# A nanobody on a Mov34/MPN/PAD-1 family protein, one substitution at a time

The target is a Mov34/MPN/PAD-1 family protein from Gammaproteobacteria, possibly a single domain of it, and the binder is a nanobody of 124 residues. Every structure and effect described here is computed by a prediction model, not measured, and real binding may differ.

Target sequence: IGKHILLTMNRIWISEELVDTIITEIVSYAPLETGGAFFGYQAENNDIVITHLISSGPKAKHKKFSFEPDQEYQLSQMEIIYYENEGRLSYLGDWHSHPVSSP

Starting nanobody sequence: QVQLQESGGGLVQAGDSLRLSCAASGRVMAIYAVGWFRQAPGKEREFVAGIRWIAGSTHYADFVKGRFTISRDNVKNTVYLQMNSLKPEDTAVYYCAAQVFDSSSYSESEFDYWGQGTQVTVSS

Predicted structure:
């Protein structure tokens, strides 16, 4: 059972382990931006369940006020996870950090 | 890396209904949202309706006024546009389009992949 994060109209579930992974990455890249993709499914009650994080990838560009993920890496990882899970998991959205306020 | 194929267009009378289909293939697991757009002769292409691929939330242009309903069948990787109470001003080429990776809007520029379009003609 993961943590519940209430953002908009749906409840979002994510494990503490995945949250810790995100926090660790944010800290390791500060003051540069980083990010990743959420992968998972929608439960029958319309809750969103995040089961995997997809990292920014080896060719991502991390800058103080911008972030560009390695989209080819992310797409290939999405394909792997999708087929490993019999097509039950899909892309849910992105996260990224803003460790320094933009001018 | 996502291919979209529209179908279901045709010639109908005012007041009729039509259902358009948009079949997605390729890297469908990366789709964030699908939208329908339309373009009448001499006009700019305009947003009609959109649906989040997984979350299923919908958004409609004001001119739809409850006449159109967007839906999805993720087993078939297909998005539908049910068009009821059709009017001659609904005559247009209808395009489906997909966003890969998150976007904040249904603006035309936020859609990465486009179908070839299907003609809908509504005679009075």
């Amino acid at each position: 059972i993961g943590k519940h994060i209430l953002l908009t109209m749906n409840r979002i579930w994510i494990s503490e382990e995945l949250v810790d992974t995100i926090i660790t990455e944010i800290v390791s890249y500060a003051p540069l931006e980083t990010g990743g993709a959420f992968f998972g499914y929608q439960a029958e009650n319309n809750d969103i369940v995040i089961t995997h994080l997809i990292s920014s990838g080896p060719k991502a560009k991390h800058k103080k006020f911008s972030f560009e993920p390695d989209q080819e890496y992310q797409l290939s990882q999405m394909e792997i996870i999708y087929y490993e899970n019999e097509g039950r998991l899909s892309y849910l959205g992105d996260w990224h950090s803003h460790p320094v306020s933009s001018p | 890396q996502v291919q979209l194929q529209e179908s279901g267009g045709g010639l109908v009378q005012a007041g009729d209904s039509l259902r358009l289909s948009c079949a997605a293939s390729g890297r469908v697991m990366a789709i964030y949202a699908v939208g329908w757009f339309r373009q009448a002769p001499g006009k700019e292409r305009e947003f009609v309706a959109g649906i989040r691929w997984i979350a299923g939330s919908t958004h409609y242009a004001d001119f739809v006024k409850g006449r159109f309903t967007i839906s999805r069948d993720n087993v078939k990787n297909t998005v539908y546009l049910q068009m009821n109470s059709l009017k001659p001003e609904d005559t247009a080429v209808y395009y489906c389009a997909a966003q890969v990776f998150d976007s904040s809007s249904y603006s035309e520029s936020e859609f990465d992949y486009w179908g070839q379009g299907t003609q809908v003609t509504v005679s009075s």

Residues are numbered sequentially along each chain, not by an antibody numbering scheme.

## The site

The nanobody sits on a mixed surface of the target. One part is helical and largely greasy, with Leu75, Met78, Tyr82 and Tyr83 alongside the polar Gln71 and Gln74 and the acidic Glu79. Strands contribute Phe39, Tyr41, Gln42, Ile48, Leu92, Gly93 and Asp94, while Asn10, Ser90 and Tyr91 lie in loops. All three binding loops of the nanobody, CDR1, CDR2 and CDR3, take part.

Each mutant below is compared with the parent sequence, meaning the best design so far. A substitution is carried forward only if it improves the prediction.

## Y32W

Tyr32 lies in CDR1 of the nanobody, where its ring rests against Tyr91 and Gly93 of the target. The substitution exchanges one aromatic side chain for a larger one.

Predicted affinity falls sharply, and the parent sequence stays as it was. The model finds no reliable placement for Trp32, so there are no new contacts to read. The extra bulk of tryptophan may be too much for this spot.

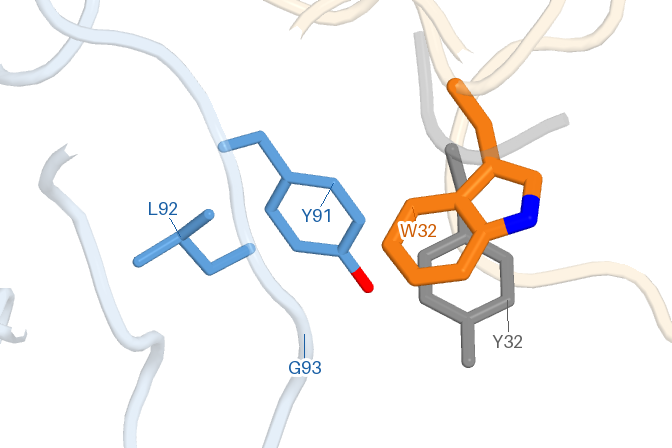
Y32W in close-up, with the old side chain in gray, the new one in orange and target residues Tyr91, Leu92 and Gly93 in blue. Each close-up shows one of several predicted models, with close polar atoms joined by dashes; the text follows the consensus of the predictions, so the two can differ.

## R27F

Arg27, also in CDR1, lies against the target's Leu75 and forms a salt bridge with Glu79. Phenylalanine keeps some size but gives up the positive charge.

Predicted binding is weaker, so Arg27 is kept. Phe27 now leans on Glu79 and no longer touches Leu75. A likely reason is that an uncharged ring cannot pair with the acidic Glu79 as arginine does.

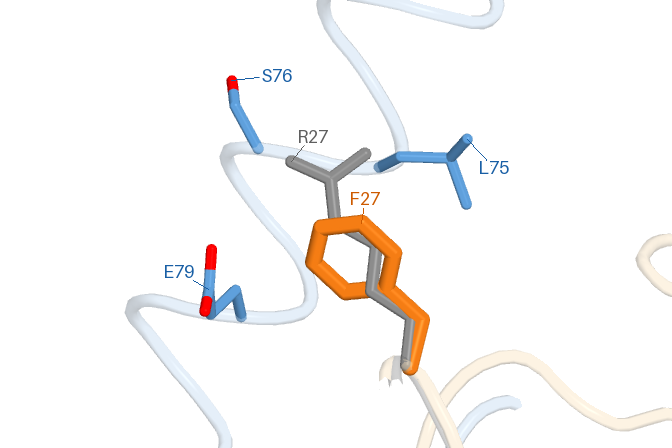
R27F in close-up, with target residues Leu75, Ser76 and Glu79.

## V28P

Val28 is the next residue along CDR1, and it makes only light contact with the target's Tyr82. Proline is similar in size, but its ring restricts the backbone.

Predicted binding is much reduced, and the parent sequence does not change. The model cannot place Pro28 with any certainty. So large a loss is hard to trace to one light contact; proline's rigidity may instead disturb the shape of the loop.

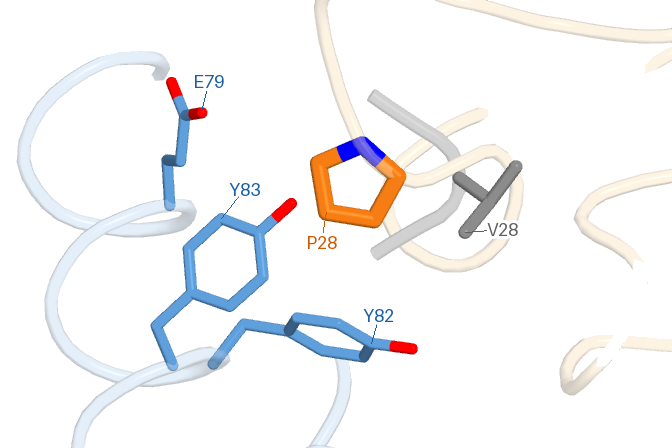
V28P in close-up, with target residues Glu79, Tyr82 and Tyr83.

## A55N

Ala55 belongs to CDR2. Its contribution comes from its backbone, which hydrogen-bonds to the target's Gln42. Asparagine adds a larger, polar side chain.

This mutant is predicted to bind less well than the parent sequence, which remains in place. The hydrogen bond to Gln42 is gone, leaving Asn55 with only a slight touch on that residue. Elsewhere, the nanobody's Ile54 loses Ser90 and its Asp102 loses Asp94. Perhaps the added bulk pushes the loop away from Gln42.

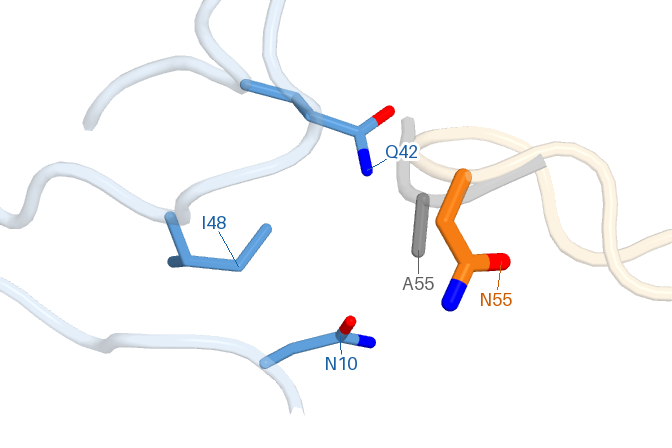
A55N in close-up, with target residues Asn10, Gln42 and Ile48.

## F101W

Phe101 in CDR3 has the widest set of contacts in the nanobody, touching Gln71, Gln74, Leu75, Met78 and Tyr91 of the target. Tryptophan is aromatic too, but larger.

Predicted affinity falls, and Phe101 stays. Trp101 keeps Gln71, Leu75 and Met78 but loses Gln74 and Tyr91. The neighboring Asp102 of the nanobody gains contact with Gly93 and a side-chain hydrogen bond to the backbone of Asp94, yet the prediction is still worse overall. Tryptophan may simply be too large to keep the full set of contacts.

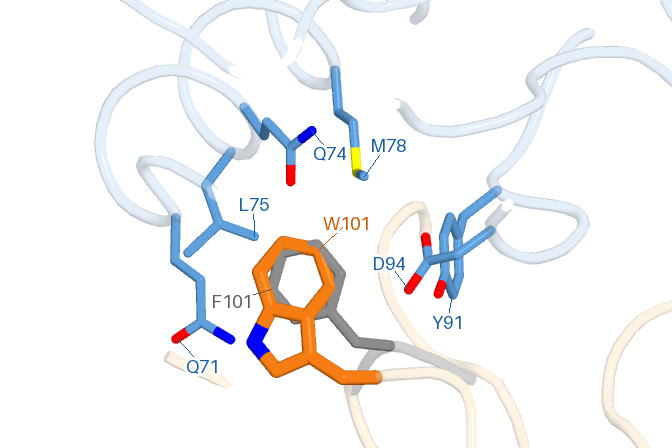
F101W in close-up, with target residues Gln71, Gln74, Leu75, Met78, Tyr91 and Asp94.

## R27N

Here Arg27, with its contact on Leu75 and its salt bridge to Glu79, gives way to asparagine, which is polar but shorter and uncharged.

Predicted binding is reduced, and arginine is retained. Asn27 still touches Leu75, but the salt bridge is lost. As with phenylalanine at this position, the missing positive charge is a plausible cause.

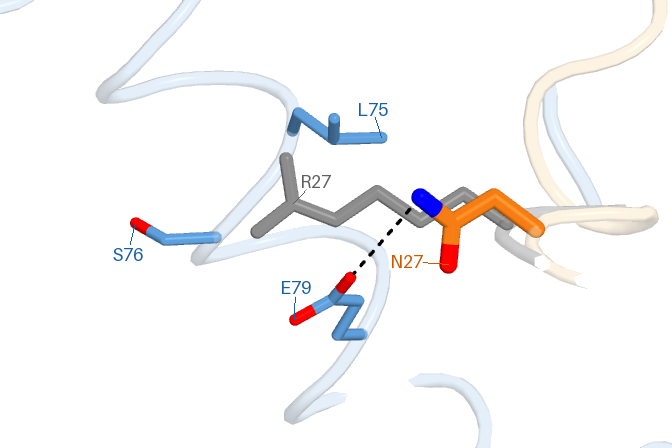
R27N in close-up, with target residues Leu75, Ser76 and Glu79.

## I54M

Ile54 in CDR2 rests on Ser90 and Leu92 of the target. Methionine is also hydrophobic, but longer and more flexible.

The mutant is predicted to be a weaker binder, leaving the parent sequence unchanged. Met54 keeps both original contacts and adds Tyr41 and Gln42, so the contacts do not explain the loss. More neighbors do not guarantee a better prediction.

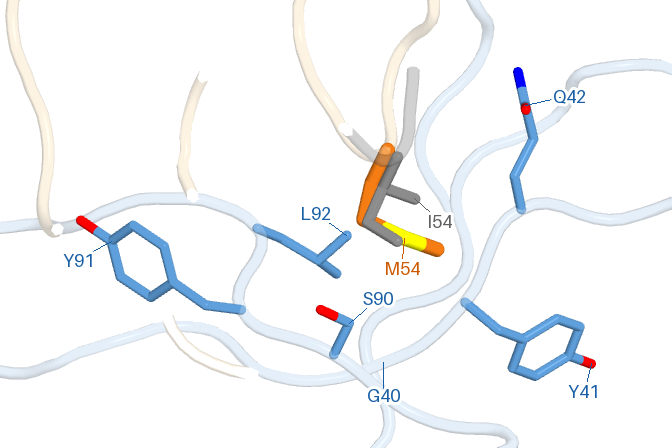
I54M in close-up, with target residues Gly40, Tyr41, Gln42, Ser90, Tyr91 and Leu92.

## M29N

Met29 sits in CDR1 among Phe39, Met78, Glu79 and Tyr82 of the target, and its backbone hydrogen-bonds with the backbone of Tyr91. Asparagine is smaller and polar.

Predicted affinity drops steeply, and Met29 remains. No dependable position emerges for Asn29. A small polar side chain is probably a poor match for surroundings that include Phe39, Met78 and Tyr82.

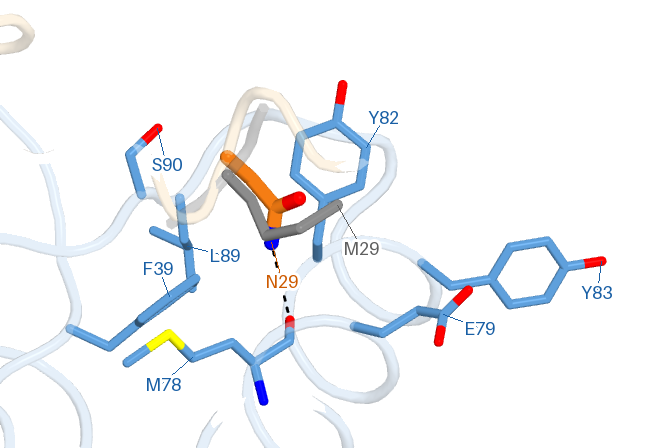
M29N in close-up, with target residues Phe39, Met78, Glu79, Tyr82, Tyr83, Leu89 and Ser90.

## F101V

Valine now replaces Phe101, the CDR3 residue that reaches Gln71, Gln74, Leu75, Met78 and Tyr91. It is still hydrophobic, but much smaller and without a ring.

Predicted binding is far weaker, so the parent sequence stands. The model gives no trustworthy placement for Val101. The likely problem is size, since valine is too small to cover the area that phenylalanine does.

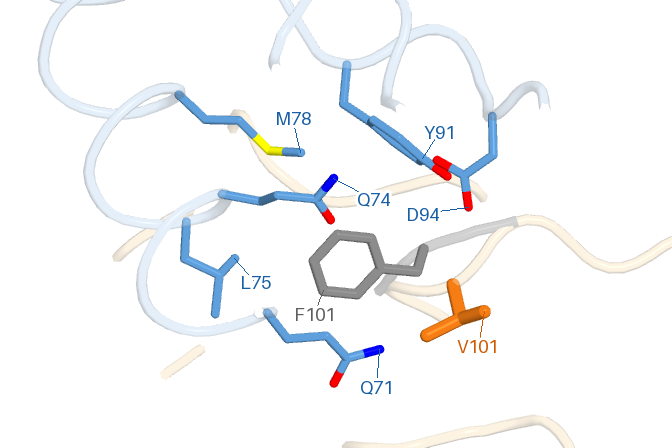
F101V in close-up, the variant laid onto the earlier design's pose, with target residues Gln71, Gln74, Leu75, Met78, Tyr91 and Asp94.

## Y32N

At Tyr32, which contacts Tyr91 and Gly93, this substitution removes the aromatic ring and leaves a short polar side chain.

Predicted binding is reduced, and tyrosine is kept. Asn32 holds on to Tyr91 but loses Gly93. The smaller side chain presumably offers less surface to the target.

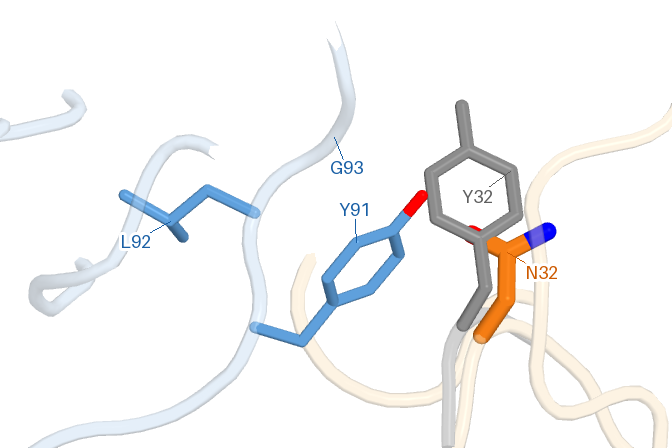
Y32N in close-up, with target residues Tyr91, Leu92 and Gly93.

## V28A

Val28 and its light contact with Tyr82 come up again, this time with alanine, which trims the side chain without proline's constraint on the backbone.

Predicted affinity falls, and valine stays. Ala28 has no lasting contact with the target. Losing a little hydrophobic surface near Tyr82 may contribute, though so light a contact explains the result only in part.

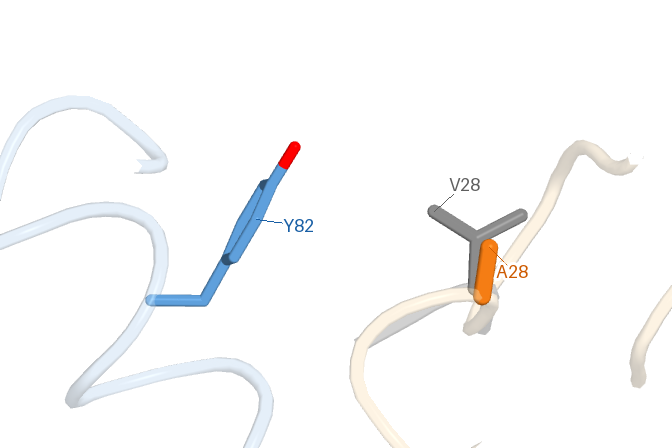
V28A in close-up, with target residue Tyr82.

## D102Y

Asp102 in CDR3 hydrogen-bonds to Tyr91 of the target through its backbone, while also touching Asp94. Tyrosine replaces its short, negatively charged side chain with a large aromatic one.

Predicted binding is essentially unchanged, which is not enough to replace the parent sequence. Tyr102 keeps the backbone hydrogen bond to Tyr91 but loses contact with Asp94. The surviving bond may be what holds the prediction level.

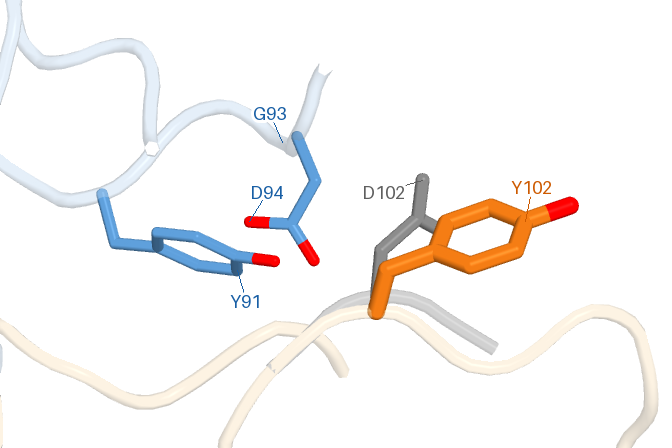
D102Y in close-up, with target residues Tyr91, Gly93 and Asp94.

## D102F

Phenylalanine takes the place of Asp102, again trading the charge near Asp94 for an aromatic ring, now without tyrosine's hydroxyl group.

This mutant is predicted to bind about as well as the parent sequence, which is retained. Its contacts match those of the tyrosine variant, with the backbone hydrogen bond to Tyr91 present and Asp94 no longer touched. It seems that neither ring finds a useful new partner here.

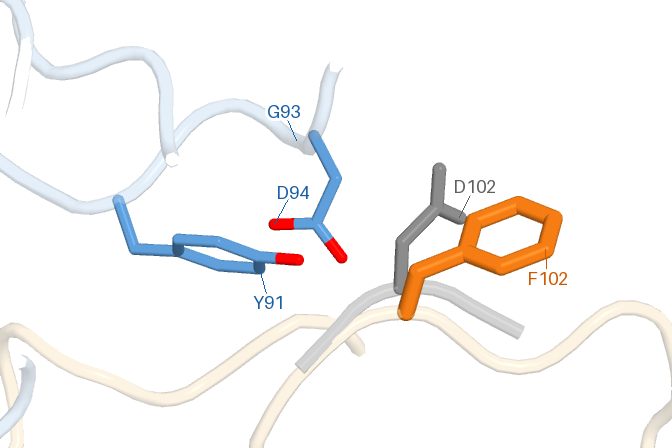
D102F in close-up, with target residues Tyr91, Gly93 and Asp94.

## A30L

Ala30 in CDR1 lightly touches Leu75, Met78 and Tyr91 of the target. Leucine offers more hydrophobic surface, but it also needs more room.

Predicted affinity falls heavily, and alanine remains. Leu30 has no clear placement in the model. Although leucine suits greasy neighbors in principle, there may be no space for it.

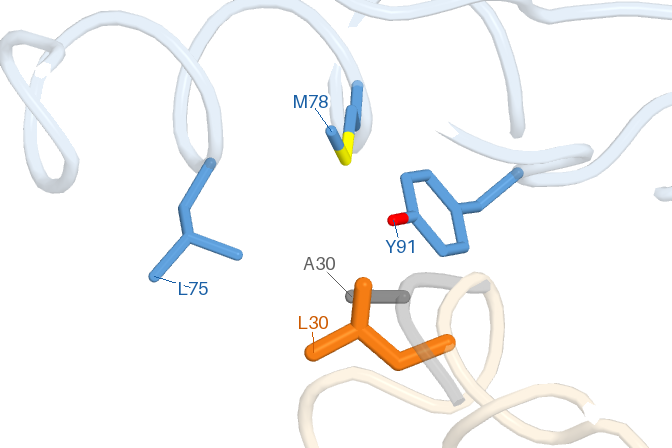
A30L in close-up, with target residues Leu75, Met78 and Tyr91.

## A55D

Ala55, whose backbone hydrogen-bonds to Gln42, is replaced by aspartate, which brings both bulk and a negative charge.

Predicted binding is weaker, so Ala55 is kept. Asp55 barely meets Gln42 and the hydrogen bond is missing, while Ile54 of the nanobody loses Ser90. The asparagine variant also lost this bond, so added size, rather than charge alone, may be the trouble.

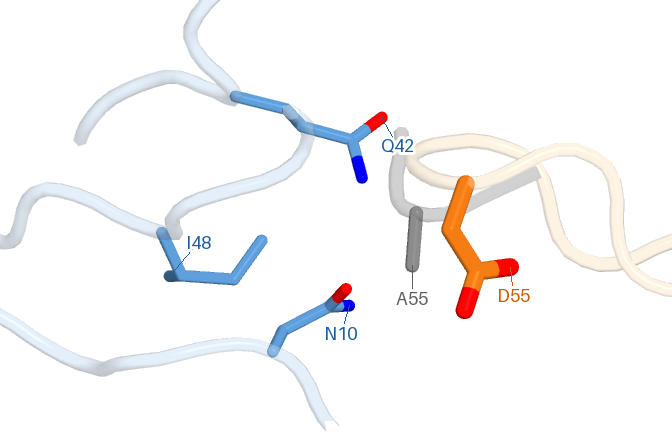
A55D in close-up, with target residues Asn10, Gln42 and Ile48.

## I54P

Proline replaces Ile54, the CDR2 residue resting on Ser90 and Leu92. It is more compact and restricts the backbone.

Predicted binding is reduced, and isoleucine stays. Pro54 keeps Leu92 and gains Ile48 but loses Ser90, while the nanobody's Asp102 loses Asp94. Proline's rigidity may prevent the loop from settling as it does with isoleucine.

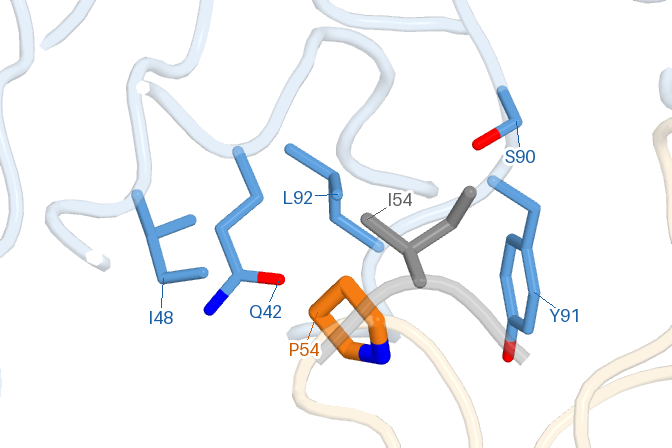
I54P in close-up, with target residues Gln42, Ile48, Ser90, Tyr91 and Leu92.

## D102E

Asp102, with its backbone hydrogen bond to Tyr91 and its contact with Asp94, becomes glutamate. The negative charge is kept on a slightly longer side chain.

Predicted binding is improved, and D102E is carried forward into a new parent sequence. Glu102 keeps the backbone bond to Tyr91, touches Gly93, and adds a side-chain hydrogen bond to the backbone of Asp94. The extra length probably makes that bond possible. One drawback remains, as the glutamate's negative charge lies close to that of Asp94.

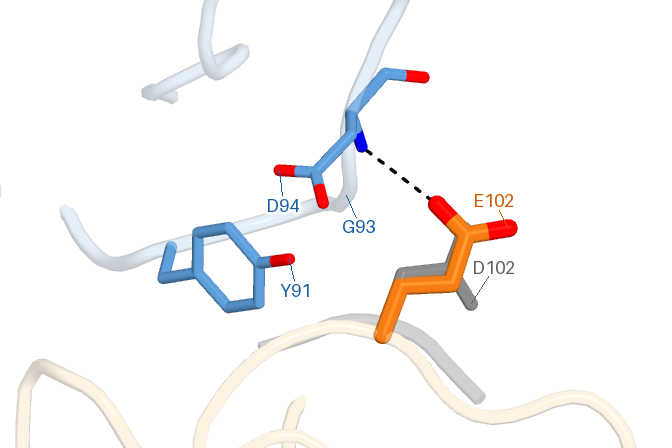
D102E in close-up, with target residues Tyr91, Gly93 and Asp94.

## M29Y

With Glu102 in place, the next substitution returns to Met29, which touches Phe39, Met78, Glu79 and Tyr82 and shares a backbone-to-backbone hydrogen bond with Tyr91. Tyrosine brings an aromatic ring and a polar hydroxyl group.

Predicted affinity rises again, and M29Y joins D102E in the parent sequence. Tyr29 keeps Met78, Glu79, Tyr82 and the bond with Tyr91, and its backbone gains a hydrogen bond to Ser90. In exchange, contact with Phe39 and the salt bridge between the nanobody's Arg27 and Glu79 disappear. A large, partly greasy ring plausibly suits this mixed patch, and the gains seem to outweigh the losses.

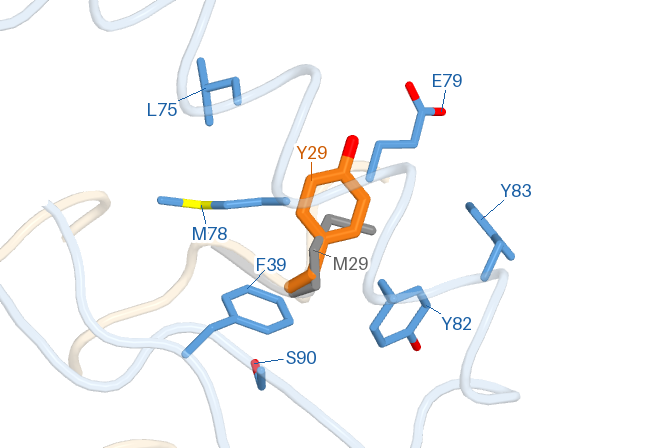
M29Y in close-up, with target residues Phe39, Leu75, Met78, Glu79, Tyr82, Tyr83 and Ser90.

## The best design: M29Y/D102E

The best design carries two substitutions, and its predicted binding is much stronger than that of the starting nanobody.

Final nanobody sequence: QVQLQESGGGLVQAGDSLRLSCAASGRVYAIYAVGWFRQAPGKEREFVAGIRWIAGSTHYADFVKGRFTISRDNVKNTVYLQMNSLKPEDTAVYYCAAQVFESSSYSESEFDYWGQGTQVTVSS

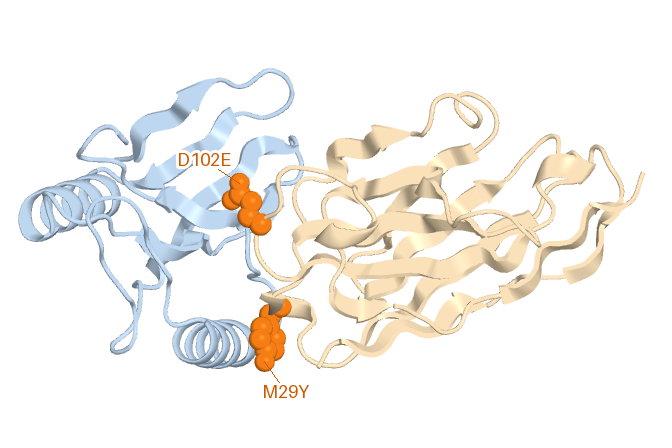
The whole final complex, with the target in pale blue, the nanobody in pale orange and the side chains that differ from the start shown as orange spheres.

## What this target wants from a binder

The predictions favor a broad aromatic side chain at position 101, set against Gln71, Gln74, Leu75, Met78 and Tyr91 of the target. Phenylalanine fits best of those tried; tryptophan appears too large and valine too small. Position 32 follows a similar pattern, with tyrosine preferred over both tryptophan and asparagine beside Tyr91 and Gly93.

Position 29 favors a large side chain that can sit among Met78, Glu79 and Tyr82. Tyrosine is predicted to beat methionine, although it was tested only with Glu102 present, while the small, polar asparagine does badly.

At position 102, the backbone bond to Tyr91 persists in every variant. Aromatic rings change little there, and glutamate helps, probably by reaching the backbone of Asp94.

Arginine is the best choice tried at position 27, but the role of its charge is less certain. Both uncharged replacements weaken the prediction, yet the best design does without the salt bridge to Glu79.

The quieter positions call for restraint. Small alanines are favored at 30 and 55, the latter leaving the backbone free to bond with Gln42. Valine is favored at 28 and isoleucine at 54, where extra contacts from methionine bring no benefit. Arg52, whose side chain hydrogen-bonds to the backbone of Leu92, was never varied, so its importance remains untested.

What to avoid, then, is proline at 28 or 54, added bulk at 30 or 55, and a small polar residue at 29 or 32.